Interviewer: The target is a WXG100 family type VII secretion target from Mycobacteriales, possibly one domain of the protein. Its sequence is: MSSVHEKLIADVQNLSRQCDATDRQIAGLQSQLGSSVRQLHTLLGTGGGGAIGQLMTSLSQAQVDIGRMSENVRRTKQAADDYAGHLRGLM

The starting design, our first reference, is a 67-residue minibinder: MSIEELEKLAERLEELIEEIEELKEKIEKEDPGGPSEPKERFESSFPGSLEEAYERAKAILKEMKER

In silico complex, binder last:
């Protein structure tokens, strides 16, 4: 038997699980960006300096942005878990 | 680097944003308590910046593919 409060708690906990799944996908992309940066470092001395340098700058910006996405998703998960615990304390 | 993987992340982020907005509406209607720090913190964590960060990452990955 569910109350309105239990259903709300379940919805918040489901959101927390979706945050976890999203963070795993972000981690995969971060790993791929790291690999791409290492590959470009290997190529840096080949004479394509201007274009490679711009791509290196763009990759560094992507790493920062994706790190911010990870932080935001983790913050949302923590807030959701805290809120679910609060709701459970009211019951 | 996989564009397909970025597209899957984009779909996930869109779904997450949509569910957060729906949950915020449920909280406003169904929360049994008044204002509280956990409620305010959750509601202020909503993801405007997630969508911007995704669009920036997508643009950068597209630039990489063209090079």
């Amino acid at each position: 038997m569910s109350s309105v409060h239990e259903k709300l708690i379940a919805d918040v906990q489901n959101l927390s699980r979706q945050c976890d799944a999203t963070d795993r996908q972000i981690a995969g992309l971060q790993s791929q960006l790291g690999s791409s940066v290492r590959q470009l470092h290997t190529l840096l001395g080949t004479g394509g300096g201007g274009a490679i340098g711009q791509l290196m700058t763009s990759l560094s910006q992507a790493q920062v942005d994706i790190g911010r996405m990870s932080e935001n998703v983790r913050r949302t998960k923590q807030a959701a878990d805290d809120y679910a615990g609060h709701l459970r304390g009211l019951m | 680097m996989s564009i397909e993987e970025l597209e899957k992340l984009a779909e996930r982020l869109e779904e997450l944003i949509e569910e957060i907005e729906e949950l915020k509406e449920k909280i406003e209607k169904e929360d049994p308590g008044g204002p509280s720090e956990p409620k305010e913190r959750f509601e202020s964590s909503f993801p405007g910046s997630l969508e911007e960060a995704y669009e920036r990452a997508k643009a950068i990955l597209k630039e990489m593919k063209e090079r």

How does it sit?

Designer: Its three helices lie against a helical surface. Binder L9, L16, I20 and L23, on helix 1, follow a stripe running from target I26 past T22 and L15 to V12. Helix 2 sets F42 against target L15, A79, A80 and Y83, and helix 3 covers target M69 and N72. All structures and binding outcomes here are computed predictions, not measurements.

Interviewer: Take E5->R + S36->H + S49->E. Binder E5 and S36 hydrogen-bond to target Q32 and H86 respectively, and S49 grazes target N72. Does this damage binding?

Designer: It does; predicted binding suffers. R5 and H36 keep those bonds and reach target G28 and Y83 respectively, while E49 meets target N72. But binder F42 loses target Y83 and binder L50 loses target V73, so the larger side chains may disturb nearby packing.

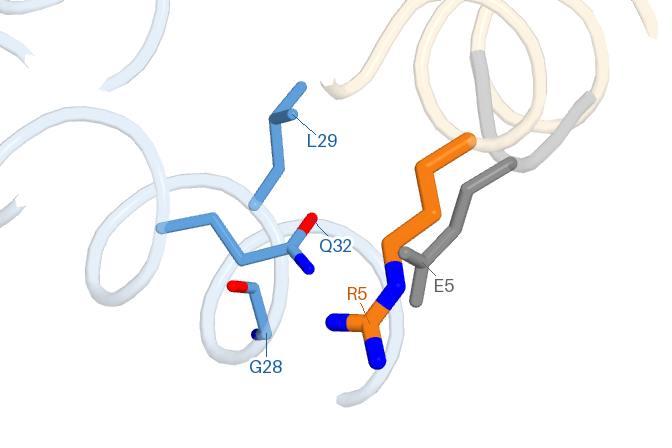
E5->R near target G28, L29 and Q32, with the old side chain gray, the new one orange and target residues blue. In every panel, a dashed line is a polar contact in that particular model; only those that persist from model to model count as bonds in the text.

Interviewer: In L6->Y + F42->M + L50->I, binder L6 skims target L29, F42 fills its patch, and L50 touches target N72 and V73. Is that likely to be harmful?

Designer: Yes, likely harmful. Y6 gains target L29 and I66, and I50 turns to target M69, but M42 only brushes its surroundings. Methionine may fill that patch less well than a flat ring, though the mutations aren't separated.

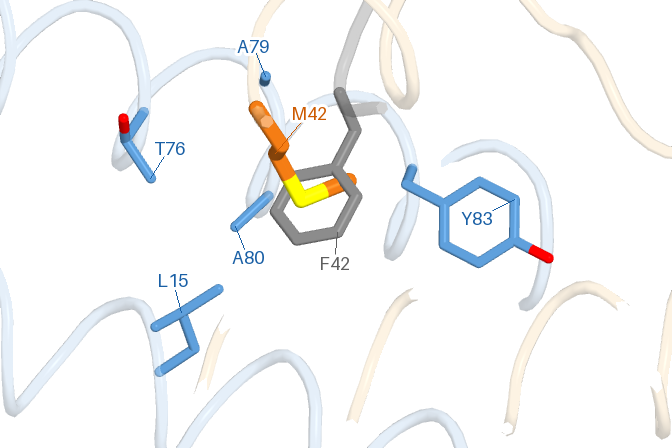
F42->M among target L15, T76, A79, A80 and Y83.

Interviewer: Binder E30 rests on target V4, and E63 hydrogen-bonds to target S58. Characterise E30->K + E63->Q.

Designer: Predicted binding is impaired, and the binder has no reliable placement. Both mutations remove negative charge, but there are no trustworthy contacts to explain the result.

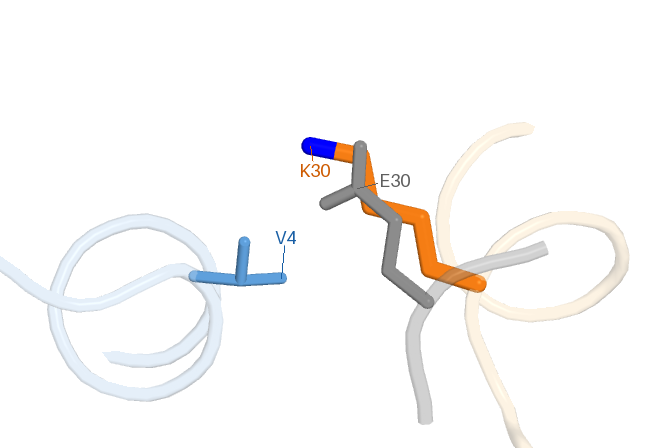
E30->K beside target V4, with the variant laid onto the reference's pose.

Interviewer: How does binding shift, if at all, with S2->N + E15->K + S45->V? Binder S2 lightly touches target Q32, E15 has no steady partner, and S45 grazes target T76 and A79.

Designer: Upward, in the prediction, so this becomes the reference. N2 and K15 add no contacts, but V45 settles on target T76, as does binder I20, and binder L13 reaches target M69. Valine plausibly suits threonine's methyl group, although the credit belongs to the set.

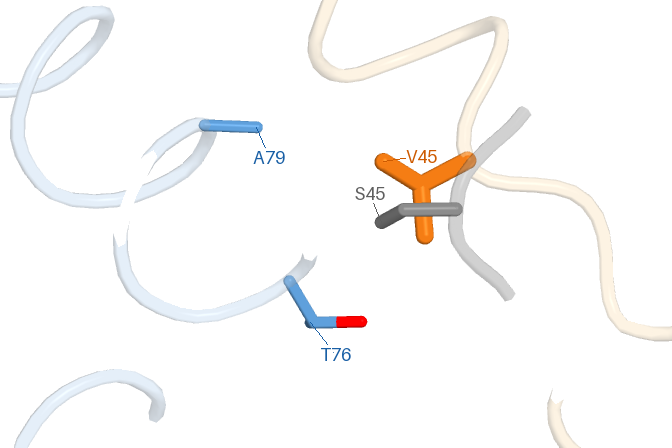
S45->V beside target T76 and A79.

Interviewer: Would you expect E5->R + S36->H to destabilise this new complex? The old residues still bond to target Q32 and H86.

Designer: Yes, it is likely destabilised. R5 touches target Q32 without the hydrogen bond, H36 adds target Y83, and binder P32 loses target H5. The pair is therefore unfavorable even without S49->E.

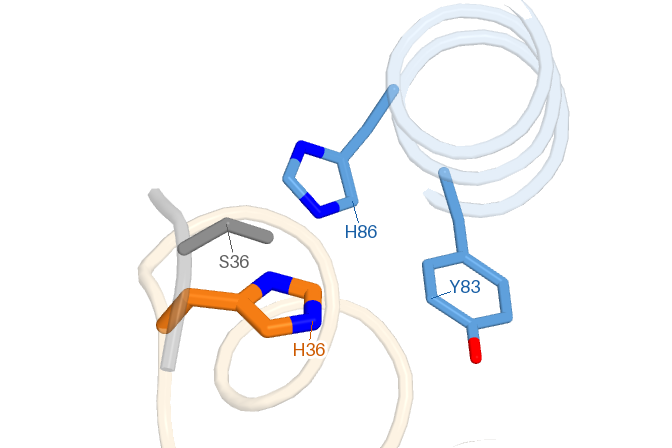
S36->H beside target Y83 and H86.

Interviewer: Where does L9->P + I20->N land relative to the reference? Binder L9 lies against target I26, and I20 against target L15 and T76.

Designer: Far below it in predicted binding. The pose moves, P9 meets target Q25, and N20 hardly reaches target L15. Proline tends to disrupt helices and asparagine is a poor partner for leucine, so either could contribute.

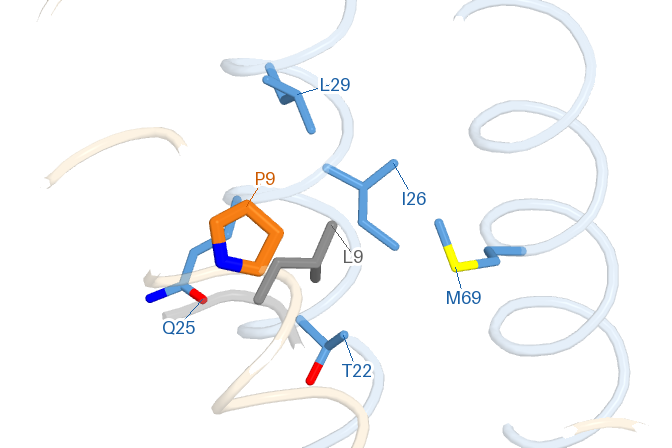
L9->P near target T22, Q25, I26, L29 and M69.

Interviewer: Binder L13 touches target M69, and I27 touches target Y83. Does L13->E + I27->L damage binding?

Designer: It doesn't; predicted binding is about stable, and the reference stays. In a shifted pose, E13 still meets target M69 and L27 adds target L8 and V12, while binder L16 loses target C19. Gains and losses may cancel.

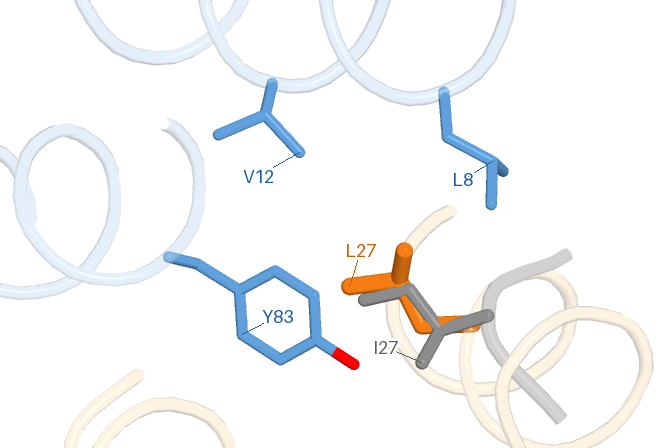
I27->L among target L8, V12 and Y83.

Interviewer: Consider S49->E + L50->M + R56->D. Binder S49 grazes target N72 and L50 rests on it. R56 forms a salt bridge with target D65 but sits near the positive target R68. Likely harmful?

Designer: No, likely beneficial, and all three are carried forward. M50 spans target N72 and V73, and E49 lightly touches target N72 and R75. D56 bridges to target R68, now with target D65 as its like-charged neighbor. Methionine's reach and acids facing arginines could both help.

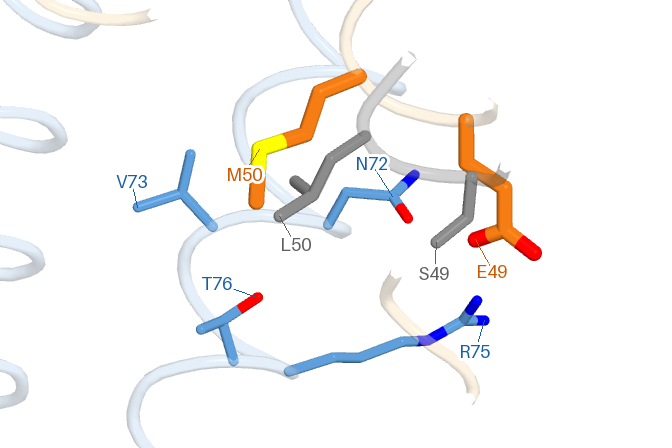
L50->M and S49->E near target N72, V73, R75 and T76.

Interviewer: Characterise I20->M + L23->V + L61->M. Binder I20 touches target L15 and T76, L23 covers target D11, V12 and L15, and L61 has no steady contact.

Designer: Impaired binding is predicted. M20 keeps its partners and M61 finds none, but V23 retains only target D11. Valine is probably too short to reach the hydrophobic pair.

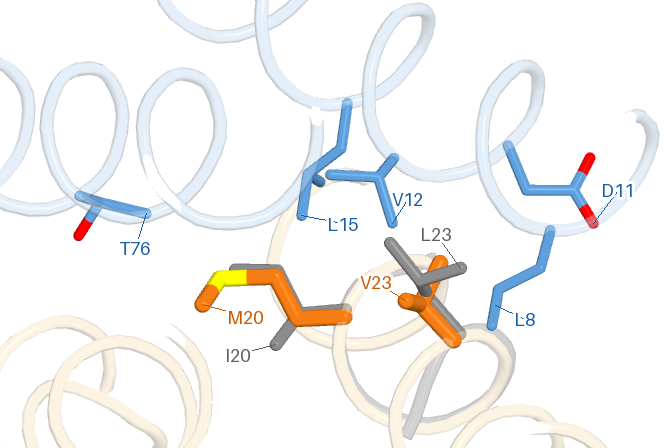
L23->V and I20->M near target L8, D11, V12, L15 and T76.

Interviewer: How does binding shift with L16->E + S36->D + V45->A? Binder L16 sits on target Q18 and T22, S36 brushes target H86, and V45 covers target T76.

Designer: Sharply downward, by prediction. E16 hydrogen-bonds to target T22, but D36 and A45 have no steady partners, and binder I20 leaves target T76. The new bond seems a poor trade for nonpolar packing.

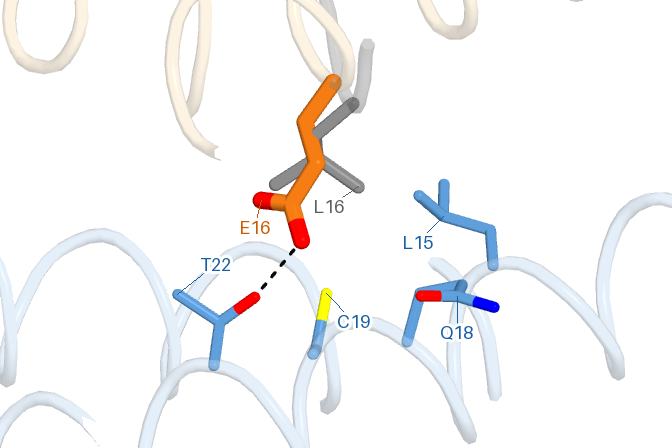
L16->E among target L15, Q18, C19 and T22.

Interviewer: Binder R41 forms a salt bridge with target D82, and F42 lies on target L15, A79 and A80. Would R41->L + F42->Q destabilise the complex?

Designer: Yes, likely severely, and no dependable pose emerges. Removing a charge pair while putting an amide into a hydrophobic patch may cost helix 2 its hold.

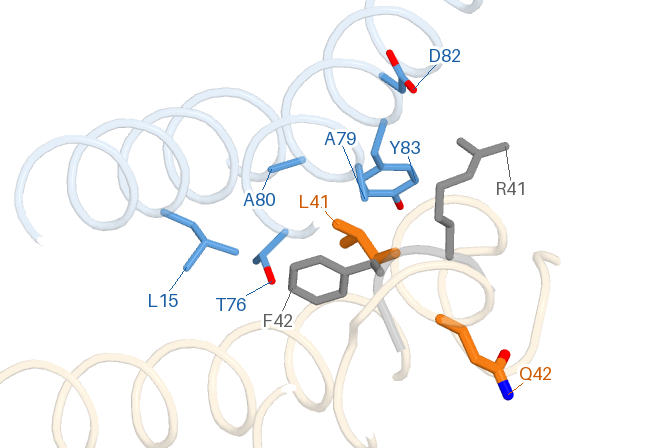
F42->Q and R41->L near target L15, T76, A79, A80, D82 and Y83.

Interviewer: Where does R12->N + F42->I + A57->R land? Binder R12 rests on target T22 and bonds to target Q25, F42 occupies the same patch, and A57 grazes target D65.

Designer: Far below the reference in predicted binding, with the placement uncertain. Methionine, glutamine and isoleucine at 42 all appear in losing variants, which suggests the ring matters, though none comes alone.

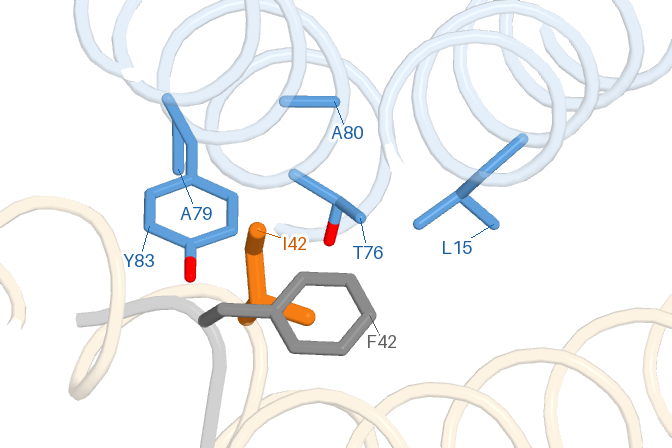
F42->I among target L15, T76, A79, A80 and Y83.

Interviewer: Does L23->R + E52->K + M64->A damage binding? Binder L23 covers target D11, V12 and L15, E52 skims target R68, and M64 touches target L59.

Designer: It does; predicted binding suffers badly. R23 bridges to target D11, but binder K26 loses its own bridge there, and K52 and A64 hold nothing. Like valine, arginine at 23 gives up target V12 and L15, a plausible shared cost.

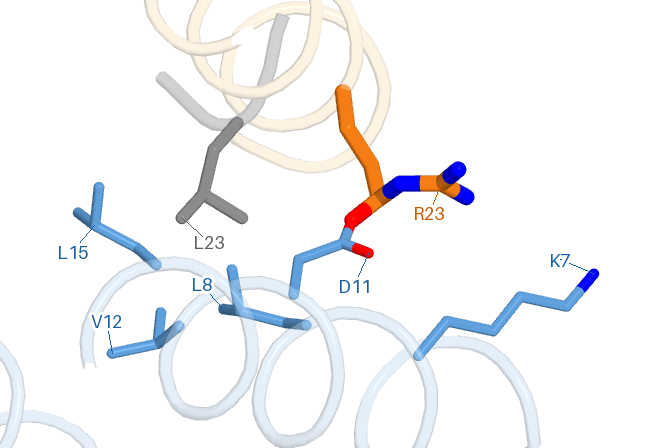
L23->R near target K7, L8, D11, V12 and L15.

Interviewer: Binder L9 touches target Q25 and I26, E49 brushes target N72 and R75, and D56 pairs with target R68. Is L9->E + E49->R + D56->S likely harmful?

Designer: Yes, likely very harmful, with no convincing pose. I would infer trouble from placing an acid by target I26 and an arginine by target R75 while removing a salt bridge.

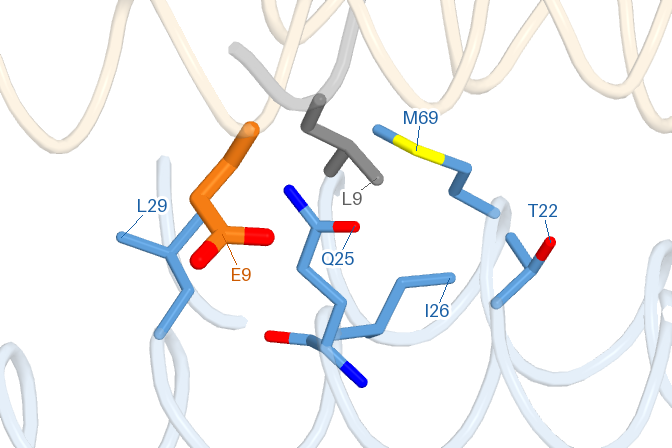
L9->E near target T22, Q25, I26, L29 and M69, with the variant laid onto the reference's pose.

Interviewer: Characterise R12->L + I20->R + P38->A. Binder R12 engages target T22 and Q25, I20 target L15 and T76, and P38 target Y83 and H86.

Designer: Predicted binding is greatly impaired. The binder relocates, putting L12 on target Q32, R20 on target M69 and A38 on target T76. Binder L23 leaves target L15, so the original hydrophobic fit appears to be lost.

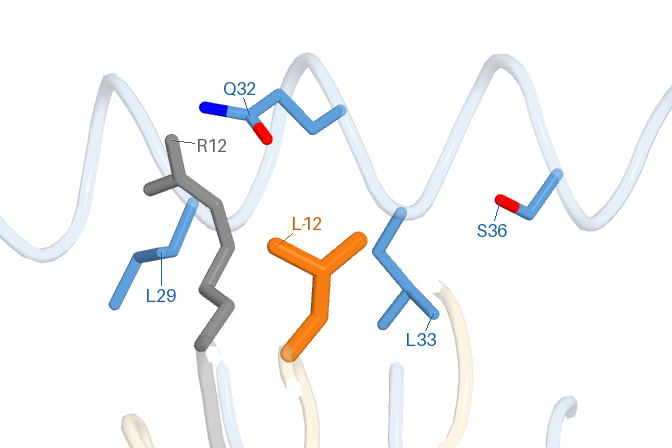
R12->L near target L29, Q32, L33 and S36, with the old binder laid onto the new pose.

Interviewer: How does binding shift with R12->Q + I27->M + R41->Q? Binder R12 meets target T22 and Q25, I27 touches target Y83, and R41 pairs with target D82.

Designer: Steeply downward, in the prediction. Q12 hydrogen-bonds to target Q18 and T22, M27 keeps target Y83, and Q41 bonds to target T76. Those bonds apparently don't make up for losing the target D82 bridge and binder I20's packing on target T76.

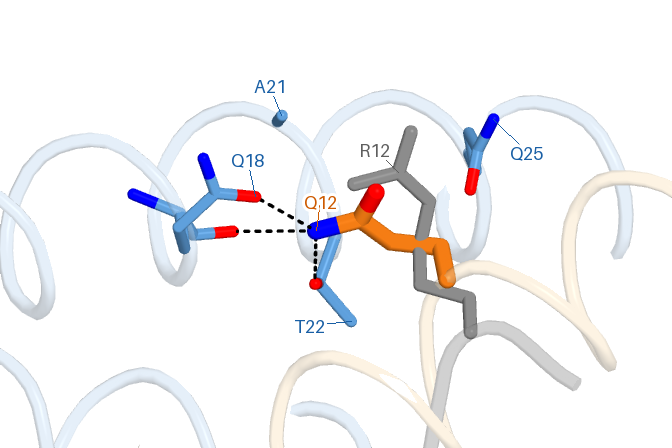
R12->Q among target Q18, A21, T22 and Q25.

Interviewer: Would M1->N + K26->R destabilise the complex? Binder M1 now has no steady contact, and K26 bridges to target D11 near target K7.

Designer: No, it is likely stabilised, and this becomes the reference. N1 makes a backbone hydrogen bond to target Q32, R26 keeps lysine's charge contacts, and binder L16 gains target L15. Securing the end of helix 1 may help, but neither mutation is isolated.

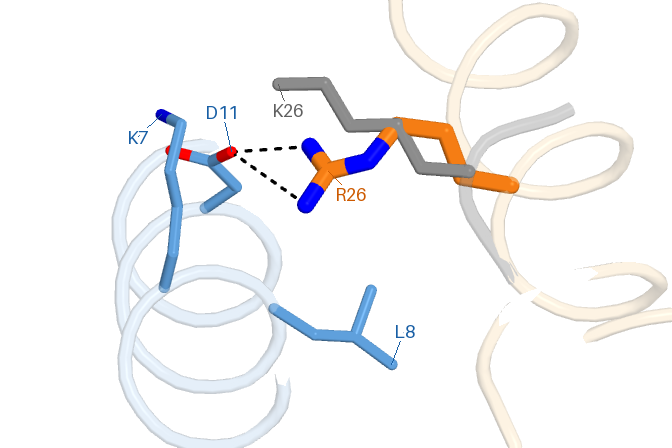
K26->R near target K7, L8 and D11.

Interviewer: Where does S36->H + K39->A + A53->K land? Binder S36 bonds to target H86, K39 lies on target Y83, and A53 sits against target R68 and M69.

Designer: Far below the reference in predicted binding. H36 again touches target Y83 and H86, and A39 keeps target Y83. K53 loses target M69 and stays against target R68, where like charges may repel. Binder N1 and N2 also lose their bonds to target Q32.

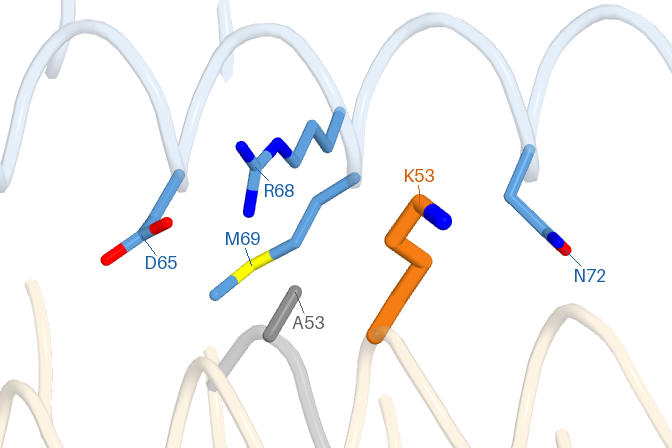
A53->K near target D65, R68, M69 and N72.

Interviewer: Binder N1 bonds to target Q32, R12 spans target A21, T22 and Q25, and D31 bonds to target Y83. Does N1->D + R12->Q + D31->E damage binding?

Designer: It does; predicted binding suffers heavily. D1 only grazes target Q32, Q12 holds just target T22, and E31 has no steady partner. Even these modest substitutions lose hydrogen bonds, suggesting that length and charge matter at the edges.

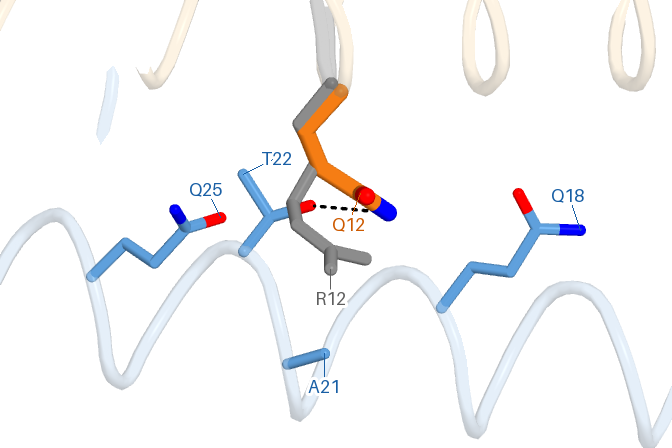
R12->Q beside target Q18, A21, T22 and Q25.

Interviewer: Which design is best overall?

Designer: The one carrying M1->N + S2->N + E15->K + K26->R + S45->V + S49->E + L50->M + R56->D. Its predicted binding is far better than the start's, and its modelled interface is confident. Its sequence is: NNIEELEKLAERLEKLIEEIEELKERIEKEDPGGPSEPKERFESVFPGEMEEAYEDAKAILKEMKER

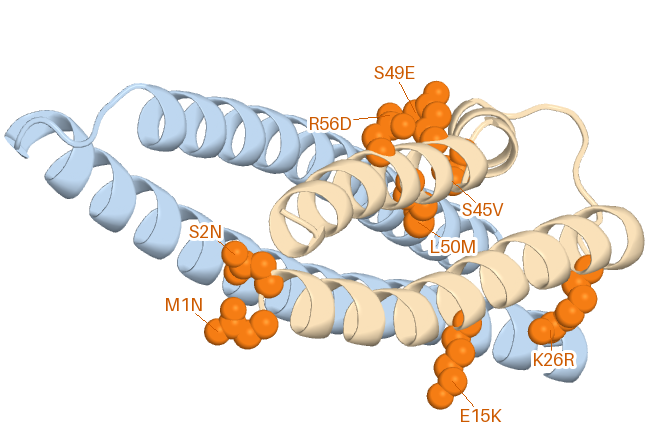
The whole final complex, target pale blue and binder pale orange, with side chains that differ from the start as orange spheres.

Interviewer: What does this target want from a binder?

Designer: With the caution that mutations come in groups, the predictions favor a hydrophobic stripe of binder L9, L16, I20 and L23, and an aromatic F42 over target L15, A79 and A80. Beside these, they favor binder V45 on target T76, M50 on target V73, and a small A53 against target R68 and M69.

Around that core, they favor matched charges: binder R26 with target D11, R41 with target D82, E49 with target R75, and D56 with target R68. Hydrogen bonds run from binder N1 and N2 to target Q32, R12 to target Q25, D31 to target Y83, and S36 to target H86.

They disfavor variants that shorten the stripe's side chains, make them polar or introduce proline, as well as those that replace R12, R41 or F42, put histidine at 36, or set positive charge against the target's arginines.